Antibody Fv variants against a Hymenobacter STAS/SEC14 domain-containing protein

An arginine on a helix of the target, a STAS/SEC14 domain-containing protein from Hymenobacter, stood out in the starting complex because both antibody chains reached it. All structures and outcomes here came from computational prediction, and no binding was measured experimentally.

Target sequence: MLLNVNTDPKDNSTCTLLYNEDEQWLTTVWKGYVDPLEAREGAEAYLLYAVQQPCALLLNDNSGLRGPWFDSLDWLNDVWAPQARRMGLRYVAHIIQADRHDDTISSHPLQQLPFELQIFREVEEAKQWLRQCRRQTT

Starting Fv: VH: EVKLLESGGGLVQPGGSQKLSCAASGFTFSDYIMSWVRQAPGKGLEWIGEIFPDDGSTNYTPSLKDKFIISRDNAKNTLYLQMSKVRSEDTALYYCARTNGLELLYWGQGTTLTVSS VL: DIVMTQAAFSNPVTLGTSASISCRSSKSLTRLNKIDLLYWYLQKPGQSPQLLIYQNSILASGVPDRFSSSGSGTDFTLRISRVEAEDVGVYYCAQGLRDPLTFGGGTKLEIK

Backbone model:
Amino acid sequence: MLLNVNTDPKDNSTCTLLYNEDEQWLTTVWKGYVDPLEAREGAEAYLLYAVQQPCALLLNDNSGLRGPWFDSLDWLNDVWAPQARRMGLRYVAHIIQADRHDDTISSHPLQQLPFELQIFREVEEAKQWLRQCRRQTT
Amino acid sequence: EVKLLESGGGLVQPGGSQKLSCAASGFTFSDYIMSWVRQAPGKGLEWIGEIFPDDGSTNYTPSLKDKFIISRDNAKNTLYLQMSKVRSEDTALYYCARTNGLELLYWGQGTTLTVSS
Amino acid sequence: DIVMTQAAFSNPVTLGTSASISCRSSKSLTRLNKIDLLYWYLQKPGQSPQLLIYQNSILASGVPDRFSSSGSGTDFTLRISRVEAEDVGVYYCAQGLRDPLTFGGGTKLEIK
């Protein structure tokens, strides 16, 4: 179920928010060149639209992402994470950027997270972990 | 109809301890974040903290976190506030509130704690 | 912590006229999607607080449309058109952007 798409008209990069009904988790998919402002816009779209489908599980897929994404973790740690937790988020599987040596999350892990975050290179490993987490939430 | 009723206030000596209760009805208590807010006499509102329904984790105003313990019993639809080493500045009307998103939509009528020598 | 600042008293108003109550935050409360995480509460004499306005724009259920809020970023104004005797009390602004949740000191509405 598609909840939102942010598209940058300059280069057609996207952040897609959807609910995977079969797996019962939210998914954010990032594609193209995403700068820090666009990363903020996509993360804020989560806070605005995920309320339509409250969910403890998030798959954040950066595998198609290029560019810097977030250039620091301050806003994610201080604003986004607490609000996402209040919306019911408990587990985040983060799939790293394929085209960079290090991505923002893997290089600078969020501190004092109100939920569990695990980092993956492969989509299927991330999904297996989320299925384990799903069994714990219900 | 959502109802919140605080109890357990009263007179406490400095250095003492007290436990406040908030009885909830009219909604599925186990689905909601609950908060405590206090109001000293003639003063404004001060958020104390919140407790999450799913794992019981808590979040406090940093200056208050060593003084207060928020807990809940979902089976009894009851929210608690445990206070220790109370001082005169802890004299206040204590409210429980149900958190909806980021706002405090439903409030109890409050229970008064008075700390006097 | 985000500090919310209000004057303790409004200018006294005559029943049926308009009143304005100001609130200032120490940091911008605006998210990139232009939503301000600012909230207004009214505490009538002898009562618990009640939510009036959330996200600086949306009236809580049962709140008459003579209440509105304007401003953005760090400066906000609650406006009450056609003030009634039932509007007497202390008005609090609050922010929801960053932990901890913080309130202004409250502004008492006075009637001439």

Numbering is sequential along each chain, not by an antibody scheme. Binder residues are marked HC (heavy chain) or LC (light chain), and unmarked residues belong to the target.

That arginine, Arg86, formed salt bridges with HC Glu50 and LC Asp99 and lay against HC Ile33 and HC Phe52. Nearby, HC Asp54 and HC Asp55 paired with Arg85 and with Arg90, a loop residue. CDR-L1 met the helix bearing Glu44, while CDR-L3 reached Asp78, Val79 and Gln83. Each mutant was built on the running best and compared with it.

1. Glutamine in place of HC Glu50 (CDR-H2), with isoleucine in place of LC Leu32 (CDR-L1), ranked far lower. No reliable binding pose emerged. Glutamine lacks the charge with which HC Glu50 had paired with Arg86. LC Leu32 had rested against target Leu37, Arg40, Glu41 and Glu44, with a backbone hydrogen bond to Glu44, and isoleucine branches closer to the backbone. Either replacement could have been responsible.

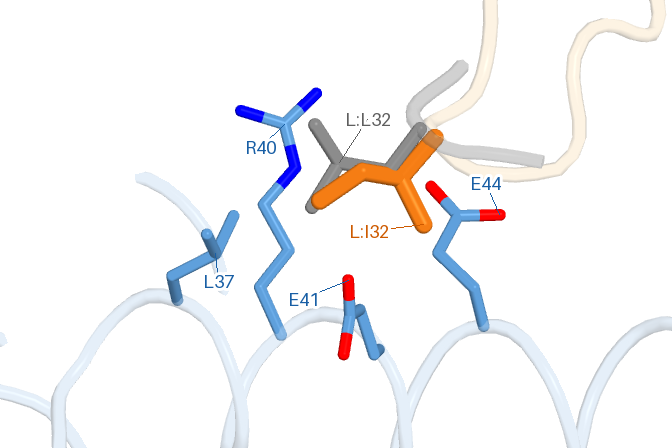
Isoleucine in place of LC Leu32 near target Leu37, Arg40, Glu41 and Glu44, with the old side chain gray, the new one orange and target residues blue. In every panel, a dashed line is a polar contact in that particular model; the description keeps to bonds found in a majority of the models.

2. Leucine in place of LC Arg31 (CDR-L1) and asparagines in place of LC Gly96 and LC Asp99 (CDR-L3) left the ranking about the same. LC Leu31 gave up the arginine's hydrogen bond to Gln83, stayed against Glu44 and reached Leu47. LC Asn96 made a backbone hydrogen bond to Gln83, which the glycine had only grazed, and LC Asn99 held Arg86 by a hydrogen bond instead of a salt bridge. LC Leu32 gained Ala45 and Leu48, HC Leu102 settled against Arg86, and HC Asp55 stopped packing against Arg90. Gains and losses may have cancelled, and the starting design remained the running best.

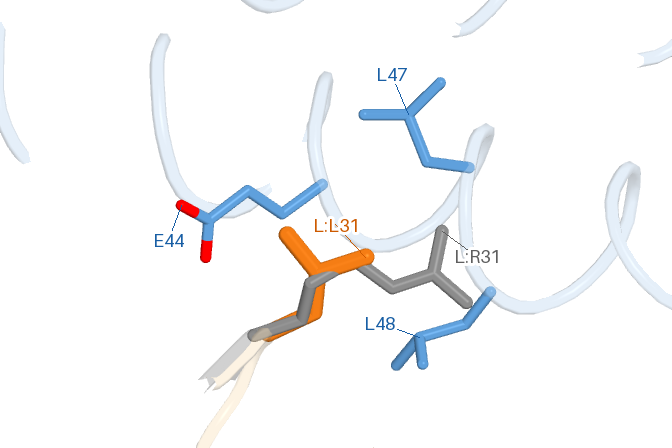
Leucine in place of LC Arg31 near Glu44, Leu47 and Leu48, with the old binder overlaid on the new pose.

3. This mutant carried glycine in place of HC Ile33 (CDR-H1), alanine in place of HC Leu102 and lysine in place of HC Glu103 (both CDR-H3). The predicted loss was large, and the complex could not be modelled with confidence. HC Ile33 had supported Arg86, HC Leu102 had brushed Gln83 and Arg86, and HC Glu103 had made no stable contact. Stripping nonpolar surface from around Arg86 and reversing a charge near an arginine-rich site were both plausible causes.

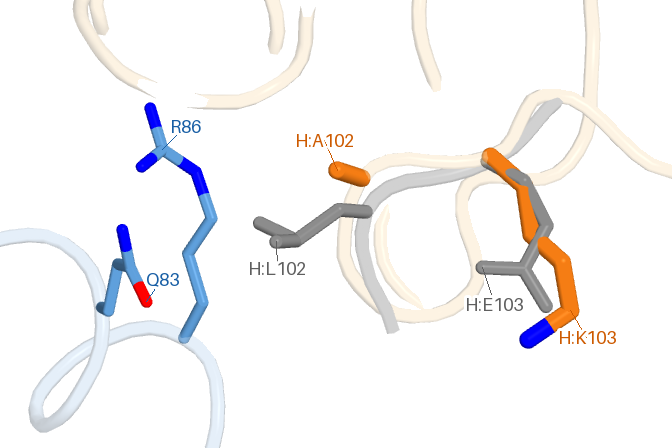
Alanine in place of HC Leu102 and lysine in place of HC Glu103, overlaid on the earlier pose with Gln83 and Arg86.

4. With proline in place of HC Asp55 (CDR-H2), alanine in place of LC Leu32 and serine in place of LC Ile35 (CDR-L1), the mutant ranked far lower. Its placement on the target was uncertain. Proline removed a carboxylate that had bridged Arg85 and Arg90, and it may also have strained the loop. The LC replacements shortened side chains beside Glu44 and Leu48, although LC Ile35 had hardly reached the latter. The effects could not be separated.

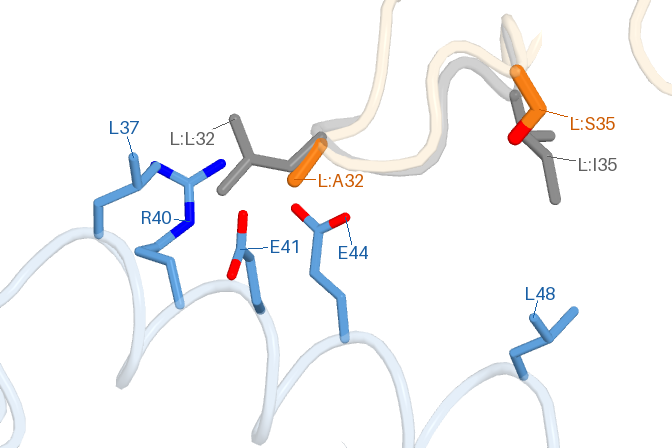
Alanine in place of LC Leu32 and serine in place of LC Ile35, overlaid on the earlier pose with target Leu37, Arg40, Glu41, Glu44 and Leu48.

5. Glutamate in place of HC Asp55, serine in place of HC Leu102 and isoleucine in place of LC Arg31 were together expected to reduce affinity sharply. No dependable pose was found. Glutamate kept the charge but lengthened the side chain, perhaps spoiling its fit to Arg85 and Arg90. Serine removed nonpolar bulk near Arg86, and isoleucine could not supply the arginine's hydrogen bond to Gln83.

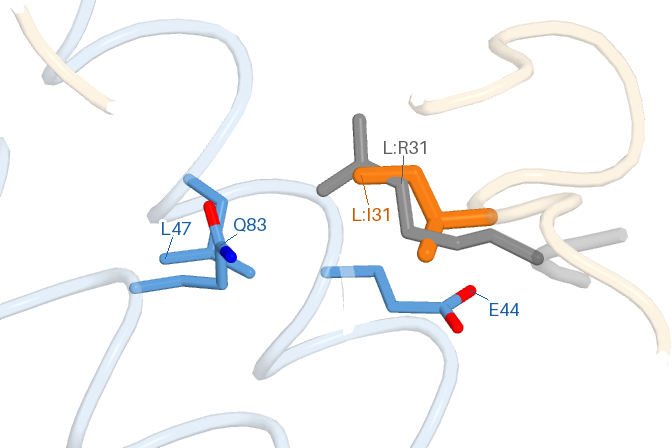
Isoleucine in place of LC Arg31 near Glu44, Leu47 and Gln83.

6. Leucine in place of LC Arg31 and proline in place of LC Asn33, both in CDR-L1, gave a predicted gain. LC Leu31 nestled against Leu47 and Gln83, and LC Leu32 picked up Leu47 and Leu48, while HC Leu102 closed on Arg86. The backbone hydrogen bonds from LC positions 32 and 33 to Glu44 disappeared, and the proline only skimmed that residue. Covering the target's leucines apparently outweighed the lost polar bonds. Leucine at LC 31 had also appeared in mutant 2, without a gain, so it could not take sole credit. Both replacements entered the running best.

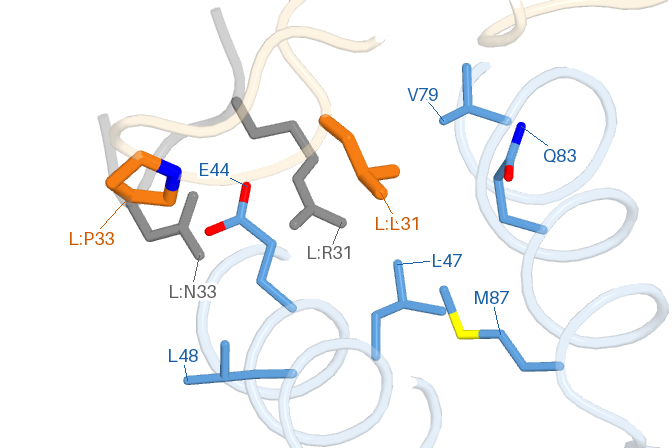
Leucine in place of LC Arg31 and proline in place of LC Asn33, with Glu44, Leu47, Leu48, Val79, Gln83 and Met87.

7. Tyrosine in place of HC Leu102, phenylalanine in place of LC Leu32 and aspartate in place of LC Leu97 (CDR-L3) ranked lower. The tyrosine added contact with Gln83 and a hydrogen bond to Arg86. However, LC Phe32 engaged only Glu44, partly through a backbone hydrogen bond, and LC Leu31 slid from Leu47 toward Glu44. LC Asp97 kept the backbone bond to Gln83 but abandoned Val79, and LC Arg98 lost its salt bridge to Asp78, possibly because of the new acid next door. Polar bonds seemed a poor exchange for the nonpolar packing.

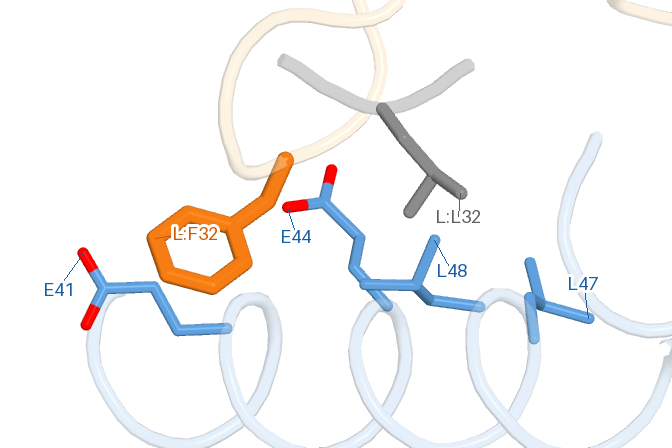
Phenylalanine in place of LC Leu32 near Glu41, Glu44, Leu47 and Leu48.

8. Asparagine in place of HC Gly101 (CDR-H3), alanine in place of LC Leu32 and asparagine in place of LC Asp99 were expected to enhance affinity. HC Asn101 lightly touched Val51 and Arg86, where the glycine had made no lasting contact. LC Ala32 kept Glu44 and Leu48 but released Leu47, and LC Asn99 traded the Arg86 salt bridge for a hydrogen bond. Around them, HC Leu102 reached Met87, LC Pro33 met Glu44 and LC Ile35 met Leu48. The smaller alanine may have let CDR-L1 sit closer, though its presence in mutant 4 showed that it was no guarantee. All three replacements were carried forward.

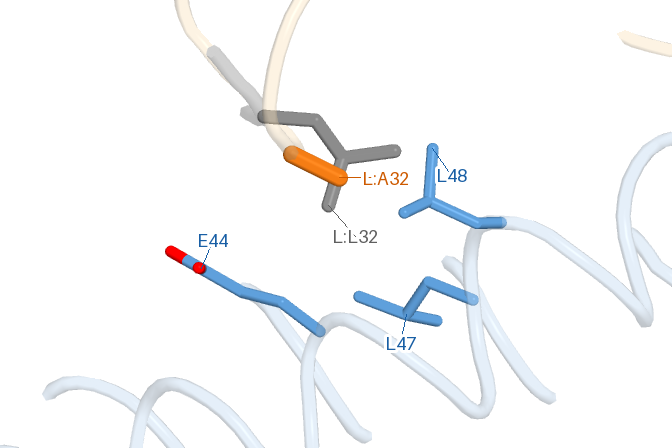
Alanine in place of LC Leu32 beside Glu44, Leu47 and Leu48.

9. Tryptophan in place of HC Phe52, threonine in place of HC Ser57 (both CDR-H2) and lysine in place of LC Arg98 (CDR-L3) produced a large predicted loss. The model offered no trustworthy complex. HC Phe52 had lain against Arg85 and Arg86, where a larger ring may not have fitted, whereas HC Ser57 had by then only a marginal contact with Arg85. LC Arg98 had paired with Asp78 and covered Val79, and lysine offers the charge without the broad guanidinium group. Conservative chemistry did not protect this combination.

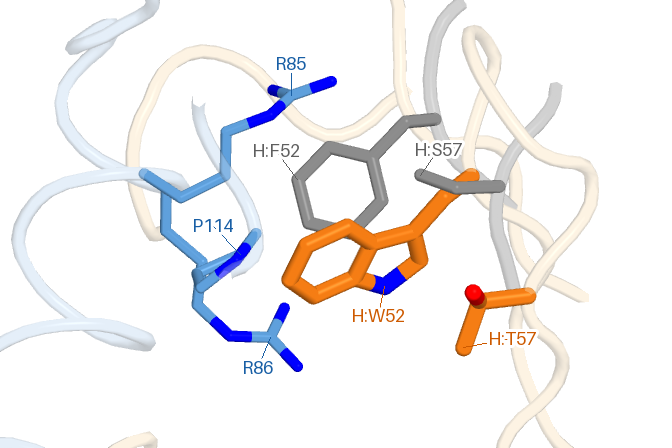
Tryptophan in place of HC Phe52 and threonine in place of HC Ser57, with Arg85, Arg86 and Pro114.

10. A mutant with leucine in place of HC Asp54 (CDR-H2), glutamate in place of LC Leu37 (CDR-L1) and serine in place of LC Asn99 ranked far lower. It had no well-defined pose. Leucine could not maintain the salt bridges to Arg85 and Arg90, a likely cost. Glutamate also put a charge where LC Leu37 had leaned on Gln83, and serine may have been too short to keep the hydrogen bond to Arg86.

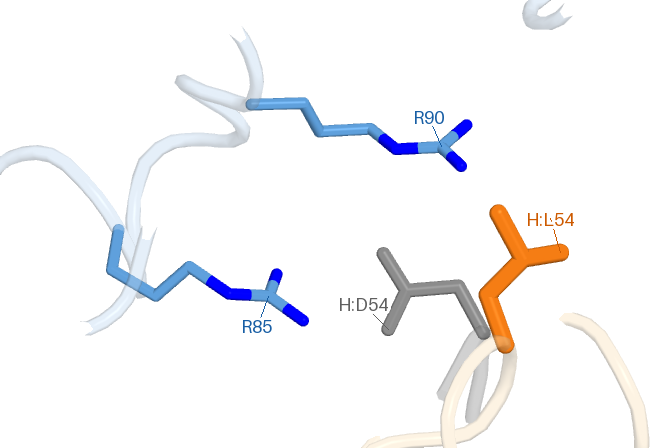
Leucine in place of HC Asp54, overlaid on the earlier pose with Arg85 and Arg90.

11. Within CDR-L1, valine in place of LC Thr30, isoleucine in place of LC Ala32 and lysine in place of LC Pro33 gave a predicted loss. LC position 30 stayed clear of the target, and the isoleucine touched Glu44 and Leu48 just as alanine had. The lysine lost the proline's contact with Glu44 and formed no salt bridge despite its complementary charge. LC Ile35 left Leu48 and HC Leu102 left Met87, suggesting that a bulkier or less rigid loop had loosened the fit.

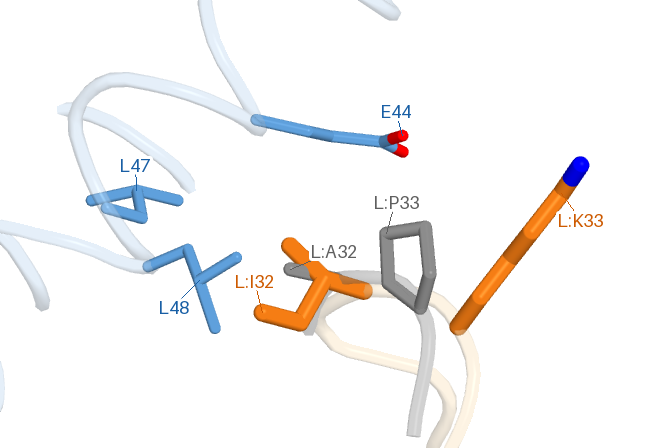
Isoleucine in place of LC Ala32 and lysine in place of LC Pro33, near Glu44, Leu47 and Leu48.

12. Glycine in place of LC Lys34, methionine in place of LC Ile35 (both CDR-L1) and lysine in place of LC Ser57 (CDR-L2) ranked higher. The longer, flexible methionine kept Leu48 and extended to Val51, covering more of the nonpolar helix face. LC positions 34 and 57 made no persistent contact before or after. Methionine was thus the most visible explanation, although indirect effects of the others remained possible. This mutant became the running best.

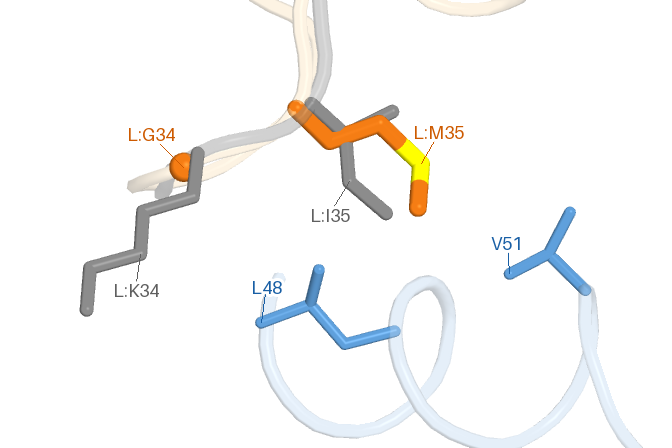
Methionine in place of LC Ile35 and glycine in place of LC Lys34, with Leu48 and Val51.

13. Methionine in place of LC Leu37 and histidine in place of LC Leu101 (CDR-L3) brought essentially no predicted change. Both side chains at LC 37 only grazed Gln83. The histidine hydrogen-bonded to Arg86, which the leucine had scarcely reached, but HC Leu102 lost a contact it had acquired with Val51. The two effects perhaps offset each other, and neither replacement was kept.

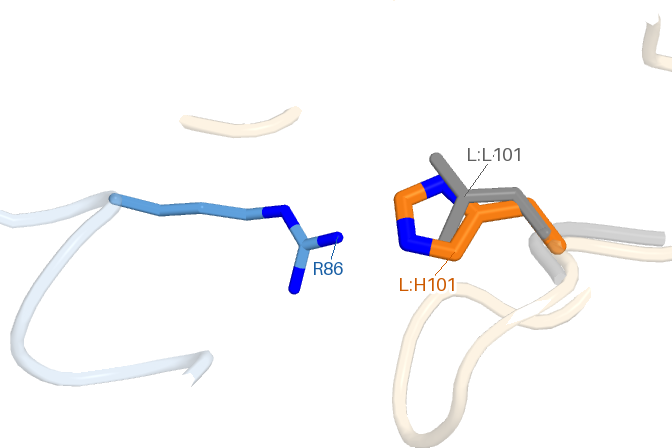
Histidine in place of LC Leu101 beside Arg86.

14. Phenylalanine in place of HC Leu102, arginine in place of LC Gly96 and alanine in place of LC Leu101 were expected to reduce affinity. The phenylalanine retained Val51, Arg86 and Met87 and added Gln83, while the alanine dropped a faint contact with Arg86. LC Arg96 preserved the backbone hydrogen bond that the glycine had by then made to Gln83, but it brought a positive charge close to Arg86. Repulsion was the most apparent explanation, though it was not tested alone.

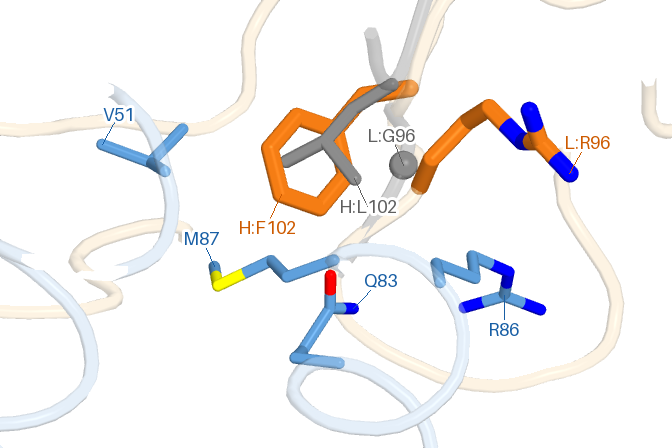
Phenylalanine in place of HC Leu102 and arginine in place of LC Gly96, with Val51, Gln83, Arg86 and Met87.

15. Tyrosine in place of HC Phe52, isoleucine in place of LC Pro33 and tryptophan in place of LC Leu97 ranked far lower. No convincing pose was obtained. Tyrosine added a hydroxyl to the ring against Arg85 and Arg86, isoleucine removed the proline's backbone constraint beside Glu44, and tryptophan enlarged the residue over Val79. As in mutant 9, crowding at HC 52 was possible but unproven.

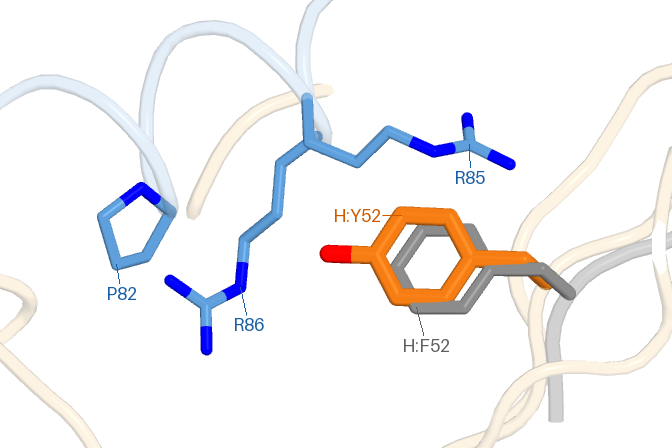
Tyrosine in place of HC Phe52 near Pro82, Arg85 and Arg86.

Mutant 12 was the overall best, ranking far higher than the start, with a confidently predicted interface. It carried HC Asn101 and LC Leu31, Ala32, Pro33, Gly34, Met35, Lys57 and Asn99.

Final Fv: VH: EVKLLESGGGLVQPGGSQKLSCAASGFTFSDYIMSWVRQAPGKGLEWIGEIFPDDGSTNYTPSLKDKFIISRDNAKNTLYLQMSKVRSEDTALYYCARTNNLELLYWGQGTTLTVSS VL: DIVMTQAAFSNPVTLGTSASISCRSSKSLTLAPGMDLLYWYLQKPGQSPQLLIYQNKILASGVPDRFSSSGSGTDFTLRISRVEAEDVGVYYCAQGLRNPLTFGGGTKLEIK

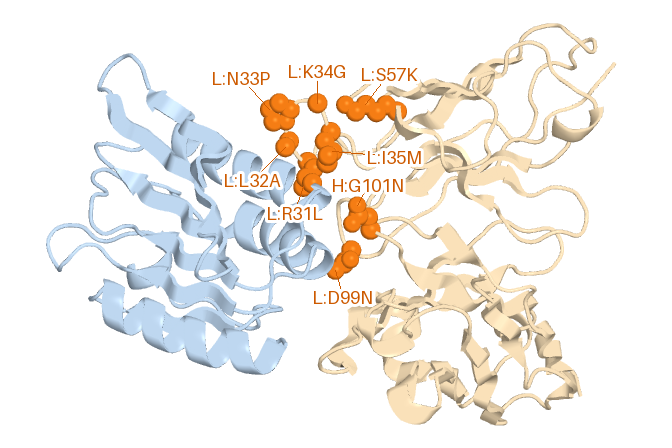
The whole final complex, with the target pale blue, the binder pale orange and side chains that differ from the start as orange spheres.

Because replacements always came in groups, preferences at single positions remained inferences. At the target's arginine cluster, the predictions favored acids and close packing: HC Glu50 for Arg86, HC Asp54 for Arg85 and Arg90, and HC Asp55 for Arg85, with HC Ile33 and HC Phe52 against the arginine side chains. A neutral hydrogen-bonding asparagine sufficed at LC 99.

Along Leu47, Leu48, Val51 and Met87, the predictions favored nonpolar cover from LC Leu31, LC Met35 and HC Leu102, with compact LC Ala32 and LC Pro33 beside Glu44. CDR-L3 was best served by leucine at LC 97 over Val79, arginine at LC 98 for Asp78, and backbone hydrogen bonds to Gln83. The predictions argued against altering the CDR-H2 acids, enlarging HC Phe52, placing positive charge next to Arg86, or giving up nonpolar packing for an extra hydrogen bond.